Engineer: The target is the 50S ribosomal protein L7ae-like protein from Clostridia: MQPDLQDVQFFVGLKQSTEAIKNGTAKKAYIANDADDHIRLPFVALCNEKGVPLEFCETKEKLGKDFGISVCAACAVILK

The starting nanobody, numbered sequentially along its chain, is: EVQLVESGGGLVQAGGSLRLSCVASGITSSLDWMAWYRQPPGNERDWVATIVDSLKVYADSVKGRFTVSRDNAKNTLYLQMNSLEPEDTATYYCWDFWGDIWGQGTLVTVSS

The two are predicted to dock like this:
Amino acid sequence: MQPDLQDVQFFVGLKQSTEAIKNGTAKKAYIANDADDHIRLPFVALCNEKGVPLEFCETKEKLGKDFGISVCAACAVILK
Amino acid sequence: EVQLVESGGGLVQAGGSLRLSCVASGITSSLDWMAWYRQPPGNERDWVATIVDSLKVYADSVKGRFTVSRDNAKNTLYLQMNSLEPEDTATYYCWDFWGDIWGQGTLVTVSS
Repeated sequence: MQPDLQDVQFFVGLKQSTEAIKNGTAKKAYIANDADDHIRLPFVALCNEKGVPLEFCETKEKLGKDFGISVCAACAVILK
Repeated sequence: EVQLVESGGGLVQAGGSLRLSCVASGITSSLDWMAWYRQPPGNERDWVATIVDSLKVYADSVKGRFTVSRDNAKNTLYLQMNSLEPEDTATYYCWDFWGDIWGQGTLVTVSS
């Protein structure tokens, strides 16, 4: 169901998501609960530091599917 | 292009301390996301700590014992390792996120 991606710009993946969070263009971030600690923990900490709302998704598979890609994704953001 | 060189490894007794250094050189665009990893003998590379700007994040196994820091004037990343245990024996690598560049590693051996 969510996110609703119609008419919404977004990035999938750690590098683009991180850049958007750091430069203030991320509206909301998503992180998979089963993402590896070396990705998940710094990503969660960064979102908290920058004040970006964060939603935890059950798995990388579901997060990828929700953003319309055929592969797993550890994280994603929607843009302002 | 960034080159990363680790140093400061060596043999230390359990309970001891070491400080590792990772010097970045070459053409760099950003070093704001760097990390330490370690590879114990015969095992996979494990994440140790990450620094993003001033934000510091640690693996549970080292929290409270290790401290990551950075000196931007020297383009150097540090890992202060205290209260070392034999389980900390590994080759320690630094890593630049944006360039996906690894150093060659520095060996730390902790004897019981």

Analyst: None of these binders has been made or tested, so every structure and binding effect is a prediction.

Engineer: The first candidate changes threonine 50 to tyrosine and valine 57 to leucine, both in CDR2. Is predicted binding stronger or weaker?

Analyst: Much weaker. In the parent sequence, Thr50 rests against the target's Pro42 and Val57 against its Leu41. With both enlarged, no reliable complex emerges. Crowding is plausible, but neither edit can be singled out.

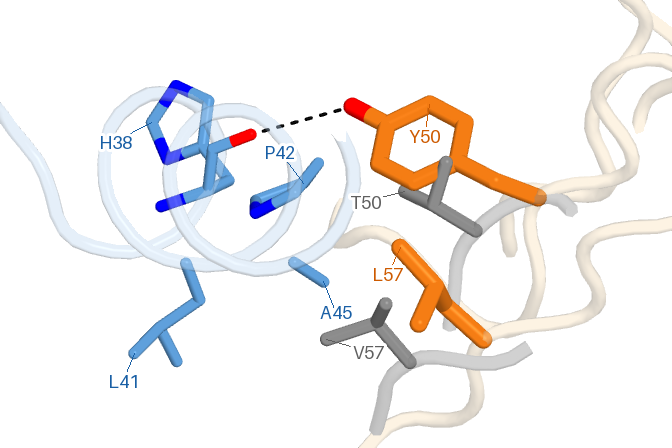
Threonine 50 to tyrosine and valine 57 to leucine near the target's Leu41 and Pro42, with old side chains gray, new ones orange and target residues blue. Dashes in these pictures mark polar contacts in a single prediction; only those that persist from model to model count as bonds in the text.

Engineer: Judge tryptophan 33 to serine in CDR1, with aspartate 53 to glutamate in CDR2. Does predicted binding drop?

Analyst: No, it holds about steady. Trp33 covers the target's Leu14, Thr18 and Pro42, whereas serine only grazes its Lys22. Glu53 leans on Lys22, but the salt bridge moves from there to the target's Lys50. New contacts from the binder's Val52 and Phe97 may offset the missing ring.

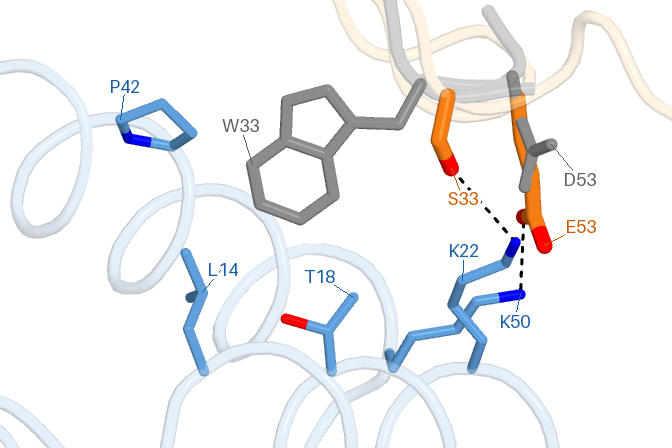
Tryptophan 33 to serine and aspartate 53 to glutamate, with the target's Leu14, Thr18, Lys22, Pro42 and Lys50.

Engineer: How does threonine 50 to leucine, alone, look for binding?

Analyst: Poor; predicted binding deteriorates, and the binder's placement becomes uncertain. Leucine is longer and lacks threonine's hydroxyl, so the spot against the target's Pro42 may need something small or partly polar.

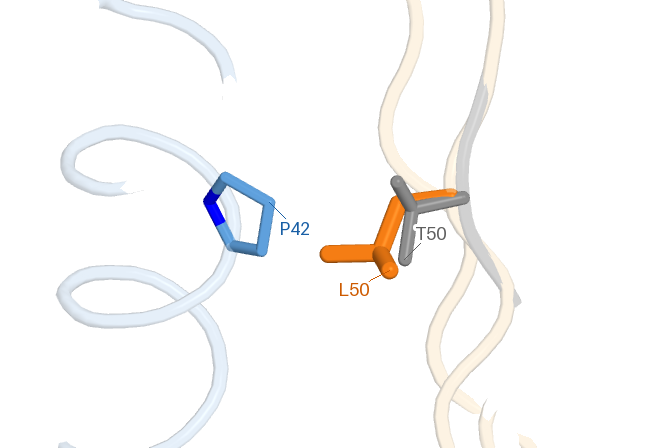
Threonine 50 to leucine, overlaid on the parent's pose beside the target's Pro42.

Engineer: Is the predicted effect of leucine 55 to valine, in CDR2, positive, negative or null?

Analyst: Positive, so this becomes the parent sequence. Leu55 touches the target's Ala45 and Leu46, while valine touches Ala45 and Glu49. The binder's Asp53 also switches its salt bridge from the target's Lys22 to Lys50. The shorter side chain may let the loop settle better along this helix.

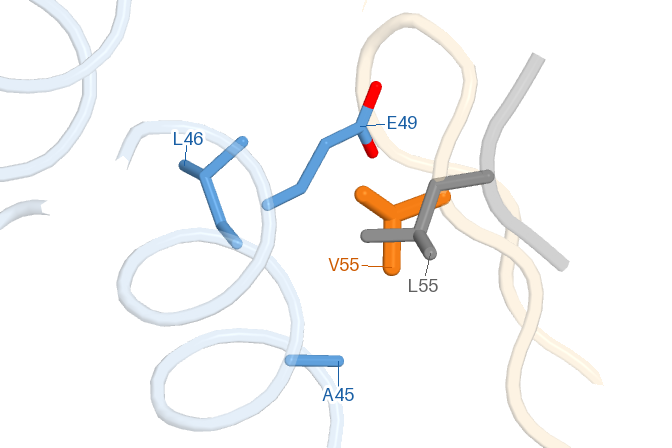
Leucine 55 to valine, with the target's Ala45, Leu46 and Glu49.

Engineer: With tryptophan 33 to phenylalanine, is binding expected to be stronger or weaker?

Analyst: Stronger, and the edit is kept. Of tryptophan's target partners, Leu14, Thr18 and Pro42, phenylalanine retains only Thr18. However, the binder's Asp53 regains its salt bridge to the target's Lys22, and Trp98 gains contact with the target's Glu19. A smaller ring perhaps lets its neighbors seat better.

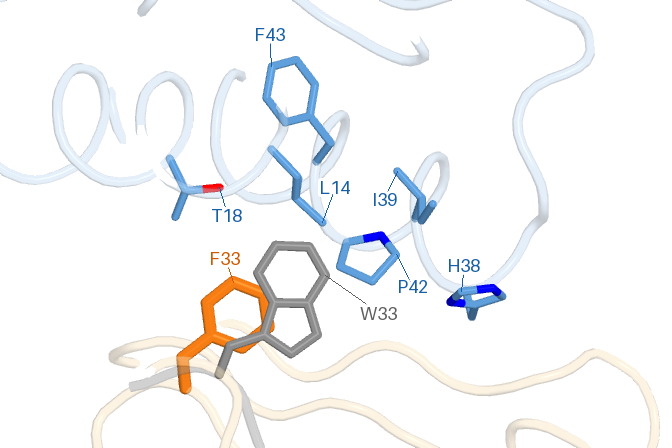
Tryptophan 33 to phenylalanine, with target residues including Leu14, Thr18 and Pro42.

Engineer: Judge tryptophan 98 to glutamate, in CDR3. Does predicted binding drop?

Analyst: Yes, sharply. Trp98 lies across the target's Lys15, Thr18, Glu19 and Lys22. Glutamate holds none of them, and the binder's Asp53 loses its bridge to Lys22. Despite the lysines, this patch seems to want a broad ring against the side chains' carbon stretches more than a negative charge.

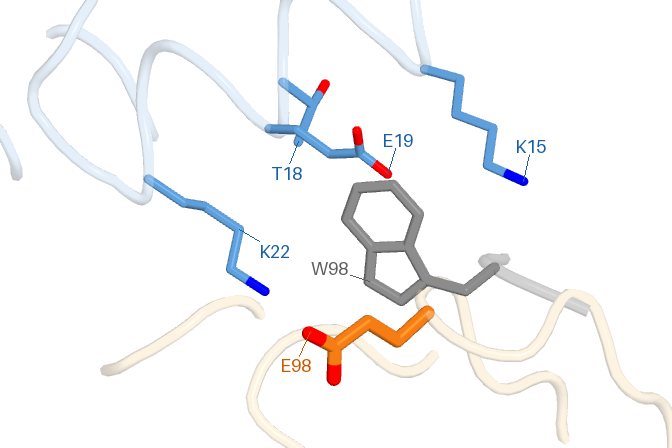
Tryptophan 98 to glutamate, with the target's Lys15, Thr18, Glu19 and Lys22.

Engineer: How does phenylalanine 97 to tyrosine, also in CDR3, look?

Analyst: Promising: predicted binding improves, and it joins the parent sequence. Phe97 touches the target's Leu14 and Lys15. Tyrosine keeps Leu14 and hydrogen bonds to the backbone of the target's His38, presumably through its added hydroxyl. The binder's Phe33 also reaches Leu14, and its Asp100 forms a salt bridge with Lys15.

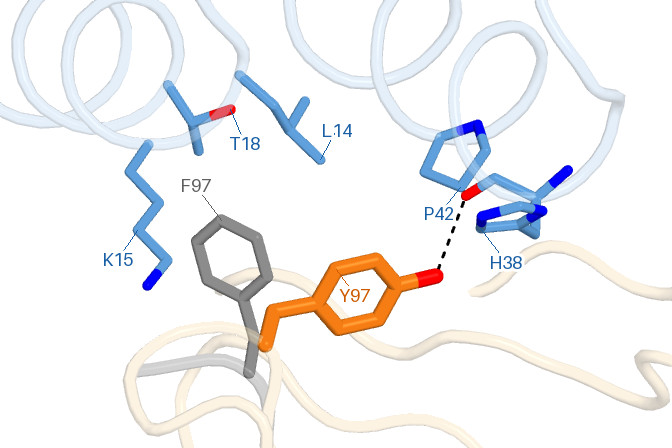
Phenylalanine 97 to tyrosine, with target residues including Leu14, Lys15 and His38.

Engineer: Is the computed effect of threonine 28 to glycine, in CDR1, positive, negative or null?

Analyst: Essentially null, so the parent sequence stays. Neither residue makes lasting contact with the target, which probably explains the indifference.

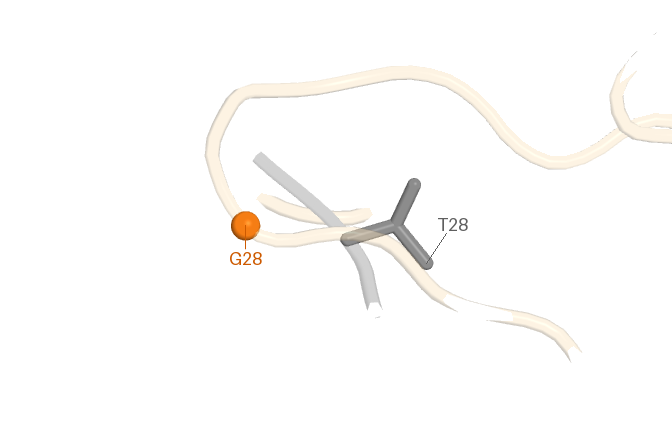
Threonine 28 to glycine, with no target residue near enough to draw.

Engineer: Lysine 56 to isoleucine, in CDR2: stronger or weaker in the prediction?

Analyst: Neither; about equal, and it isn't adopted here. Neither side chain engages the target. The binder's Asp53 loses its bridge to the target's Lys22, and some packing by Val55 and Trp98 goes, apparently at little cost.

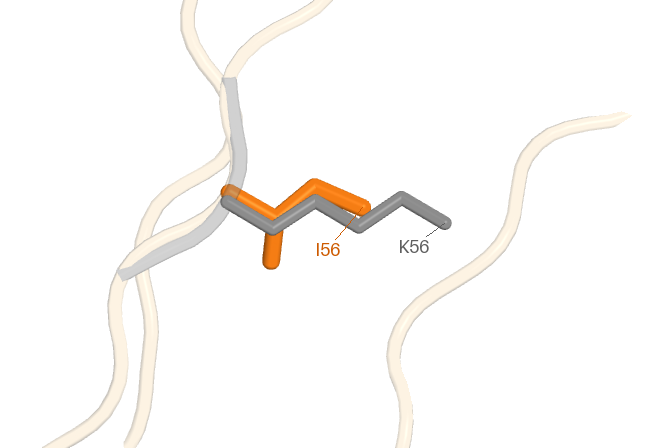
Lysine 56 to isoleucine, with no target residue near enough to draw.

Engineer: Judge phenylalanine 33 to tryptophan with valine 52 to leucine, in CDR2. Does predicted binding drop?

Analyst: Yes, steeply. Trp33 keeps the target's Leu14 and trades Thr18 for Ile39 and Pro42. Leu52 adds Pro42 to valine's contact with the target's Leu46. Yet the binder's Tyr97 loses its hydrogen bond, and its framework Trp47 leaves the target's Asp37. The combined bulk may displace better interactions.

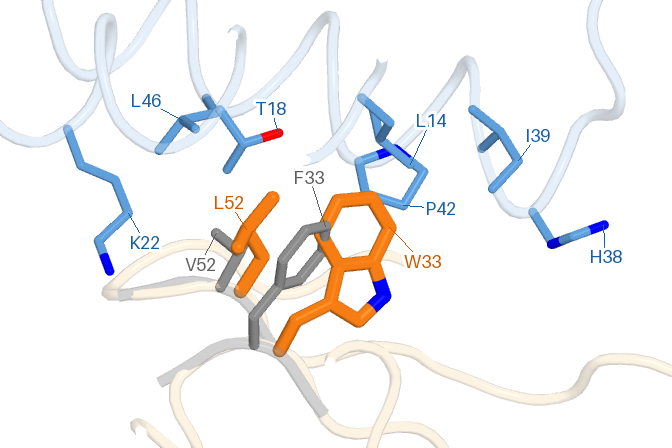
Phenylalanine 33 to tryptophan and valine 52 to leucine, with target residues including Leu14, Ile39, Pro42 and Leu46.

Engineer: How does methionine 34 to leucine, in CDR1, look together with lysine 56 to isoleucine?

Analyst: Promising: predicted binding improves, and both edits carry forward. Neither position engages the target before or after. The losses seen with Ile56 alone recur, but the binder's Val52 gains the target's Pro42. Since Ile56 alone is neutral, Leu34 probably makes the difference, perhaps by adjusting the binder's internal packing.

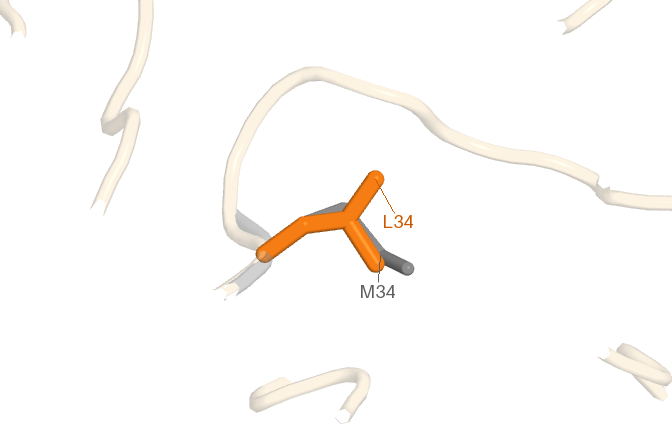
Methionine 34 to leucine, with no target residue near enough to draw.

Engineer: Take threonine 50 to arginine with aspartate 100 to asparagine, in CDR3. Is the predicted effect positive, negative or null?

Analyst: Strongly negative, with no dependable binding arrangement. Arginine puts a long, charged side chain where threonine meets the target's Pro42, and asparagine removes the charge that pairs with its Lys15. Either could hurt.

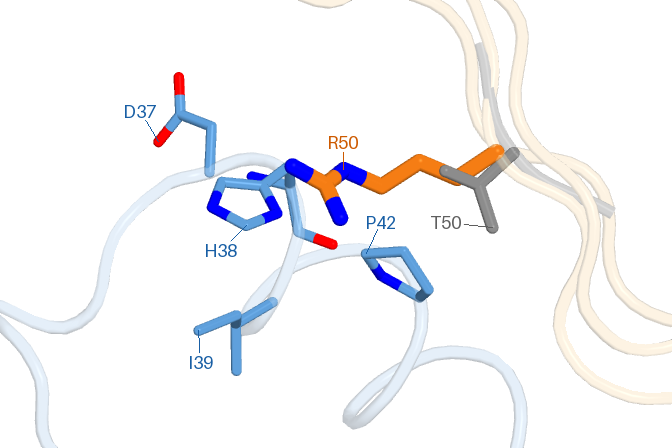
Threonine 50 to arginine, overlaid on the parent's pose near the target's Asp37, His38, Ile39 and Pro42.

Engineer: Aspartate 53 to glutamate with tyrosine 97 to alanine: is modelled binding stronger or weaker?

Analyst: Far weaker. Glu53 preserves aspartate's contacts with the target's Lys22 and Lys50. Ala97 gives up the target's Leu14 and His38 and merely brushes Lys15, while the binder's Asp100 loses its salt bridge. That points toward the missing tyrosine, though this candidate doesn't separate the edits.

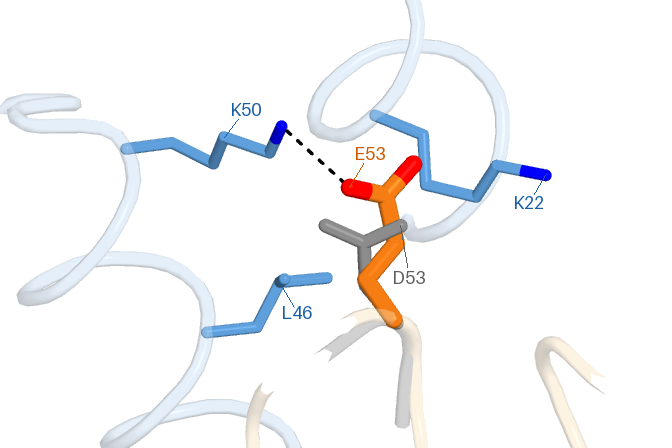
Aspartate 53 to glutamate, with the target's Lys22, Leu46 and Lys50.

Engineer: Judge aspartate 32 to glycine, in CDR1, with valine 52 to threonine. Does predicted binding drop?

Analyst: Yes, heavily, and the complex can't be modelled with confidence. Glycine cannot replace Asp32's salt bridge to the target's Lys22, and threonine brings a hydroxyl to the nonpolar spot against its Pro42 and Leu46. Both could contribute.

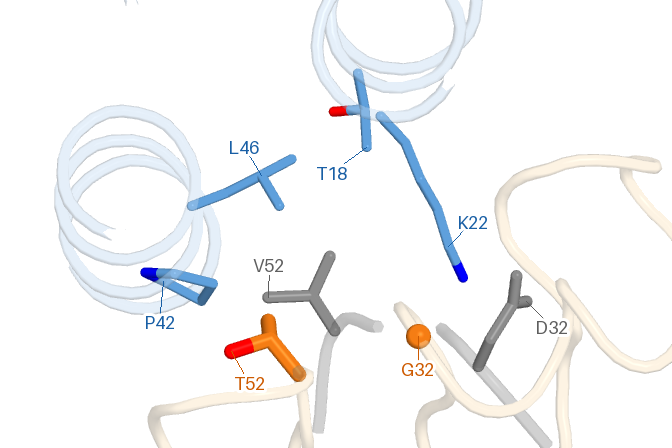
Aspartate 32 to glycine and valine 52 to threonine, with the target's Thr18, Lys22, Pro42 and Leu46.

Engineer: How does aspartate 32 to glutamate look?

Analyst: Very poor; predicted binding deteriorates greatly. Glutamate keeps the salt bridge to the target's Lys22 and also lies against it. The binder's Val52 leaves the target's Pro42, while its Ser54 gains a hydrogen bond to Glu49. The extra length may shift the fit, but these contacts don't explain so large a loss.

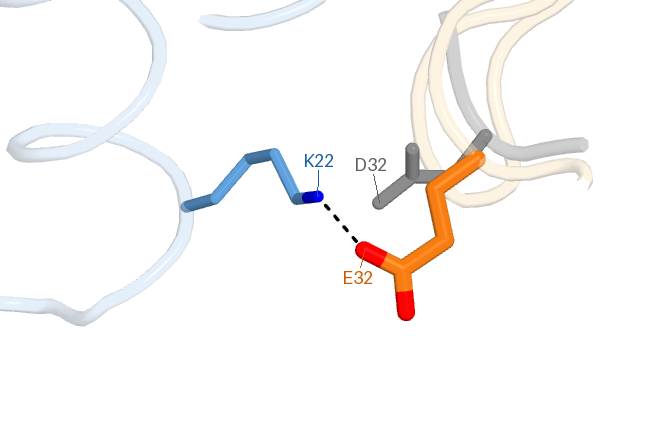
Aspartate 32 to glutamate, with the target's Lys22.

Engineer: Is the predicted effect of phenylalanine 33 to tyrosine positive, negative or null?

Analyst: Strongly negative. Both rings touch the target's Leu14 and Thr18, but with tyrosine the binder's Val52 loses the target's Pro42 and Leu46, and Tyr97 loses its hydrogen bond to the target's His38. The added hydroxyl seems to disturb the neighbors.

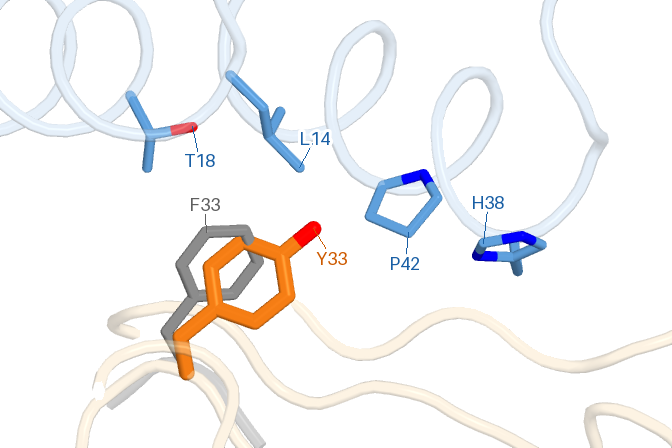
Phenylalanine 33 to tyrosine, with the target's Leu14, Thr18, His38 and Pro42.

Engineer: Phenylalanine 33 to isoleucine with valine 52 to threonine: stronger or weaker, as predicted?

Analyst: Much weaker, with no trustworthy placement. A branched chain replaces the flat ring against the target's Leu14 and Thr18, and a polar group enters beside its Pro42 and Leu46. Both candidates carrying Thr52 fare this way, which is suggestive, but each has a second edit.

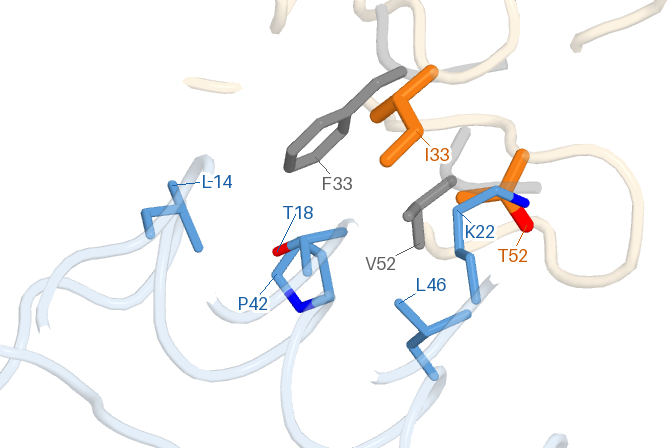
Phenylalanine 33 to isoleucine and valine 52 to threonine, with the target's Leu14, Thr18, Lys22, Pro42 and Leu46.

Engineer: Judge tyrosine 97 to phenylalanine. Does predicted binding drop?

Analyst: Yes, it drops. The ring touches the target's Leu14 and Lys15, but the hydrogen bond to its His38 disappears. So do the binder's Asp100 salt bridge and some packing by Phe33 and Val52. This supports the idea that the hydroxyl helps organize the interface.

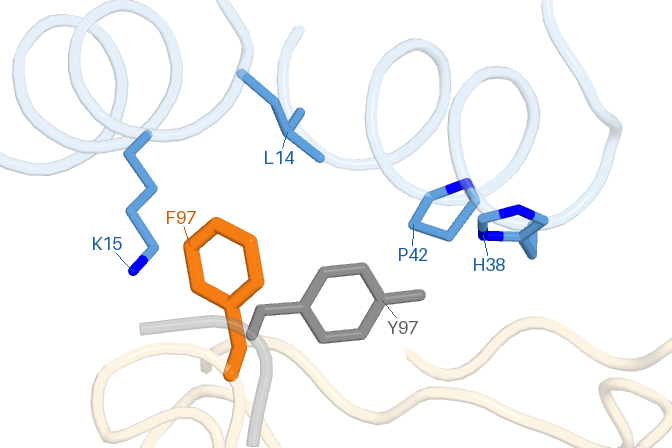
Tyrosine 97 to phenylalanine, with the target's Leu14, Lys15, His38 and Pro42.

Engineer: How does tyrosine 97 to lysine look?

Analyst: Very poor; predicted binding falls a long way. Lysine only skims the target's Leu14 and Ile39, without tyrosine's bond to His38, and the binder's Trp98 loses its backbone hydrogen bond to the target's Lys15. A flexible, charged chain appears to be a poor substitute for the ring.

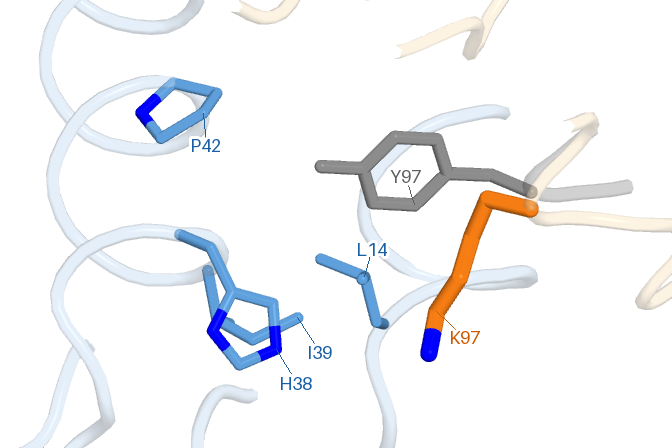
Tyrosine 97 to lysine, with the target's Leu14, His38, Ile39 and Pro42.

Engineer: Which design is best overall?

Analyst: The one combining tryptophan 33 to phenylalanine, methionine 34 to leucine, leucine 55 to valine, lysine 56 to isoleucine and phenylalanine 97 to tyrosine. It is predicted to bind far better than the start, with a confidently modelled interface.

Its sequence is: EVQLVESGGGLVQAGGSLRLSCVASGITSSLDFLAWYRQPPGNERDWVATIVDSVIVYADSVKGRFTVSRDNAKNTLYLQMNSLEPEDTATYYCWDYWGDIWGQGTLVTVSS

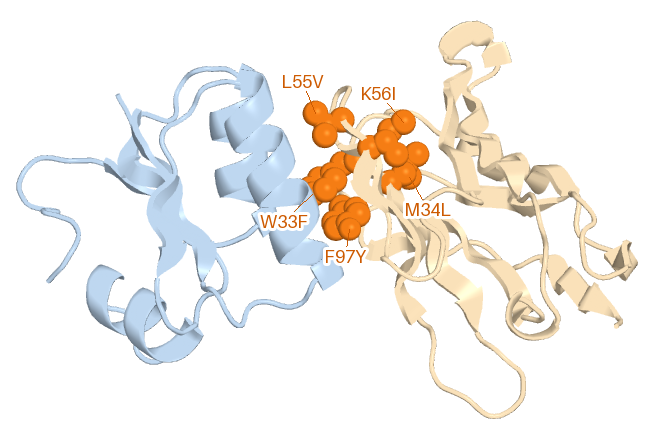
The final complex, with the target pale blue, the binder pale orange and side chains that differ from the start as orange spheres.

Engineer: What does this target want from a binder?

Analyst: The predictions favor three particular aromatics on the binder. Phe33 covers the target's Leu14 and Thr18, Tyr97 meets Leu14 and bonds to the His38 backbone, and Trp98 spans Lys15, Thr18 and Glu19. The framework's Trp47, never varied, lies against the target's Asp37, His38 and Leu41.

Along the target's helix from Leu41 to Glu49, they favor compact side chains: the binder's Thr50, Val52, Val55 and Val57. Its aspartates 32, 53 and 100 pair with the target's Lys22, Lys50 and Lys15, respectively. The evidence for binder positions 52, 53, 57 and 100 is less direct, since they change only in paired edits.

The predictions argue against enlarging the binder's position 50, lengthening Asp32, adding a hydroxyl to Phe33, removing Tyr97's hydroxyl, or trading the rings at 97 and 98 for charged side chains.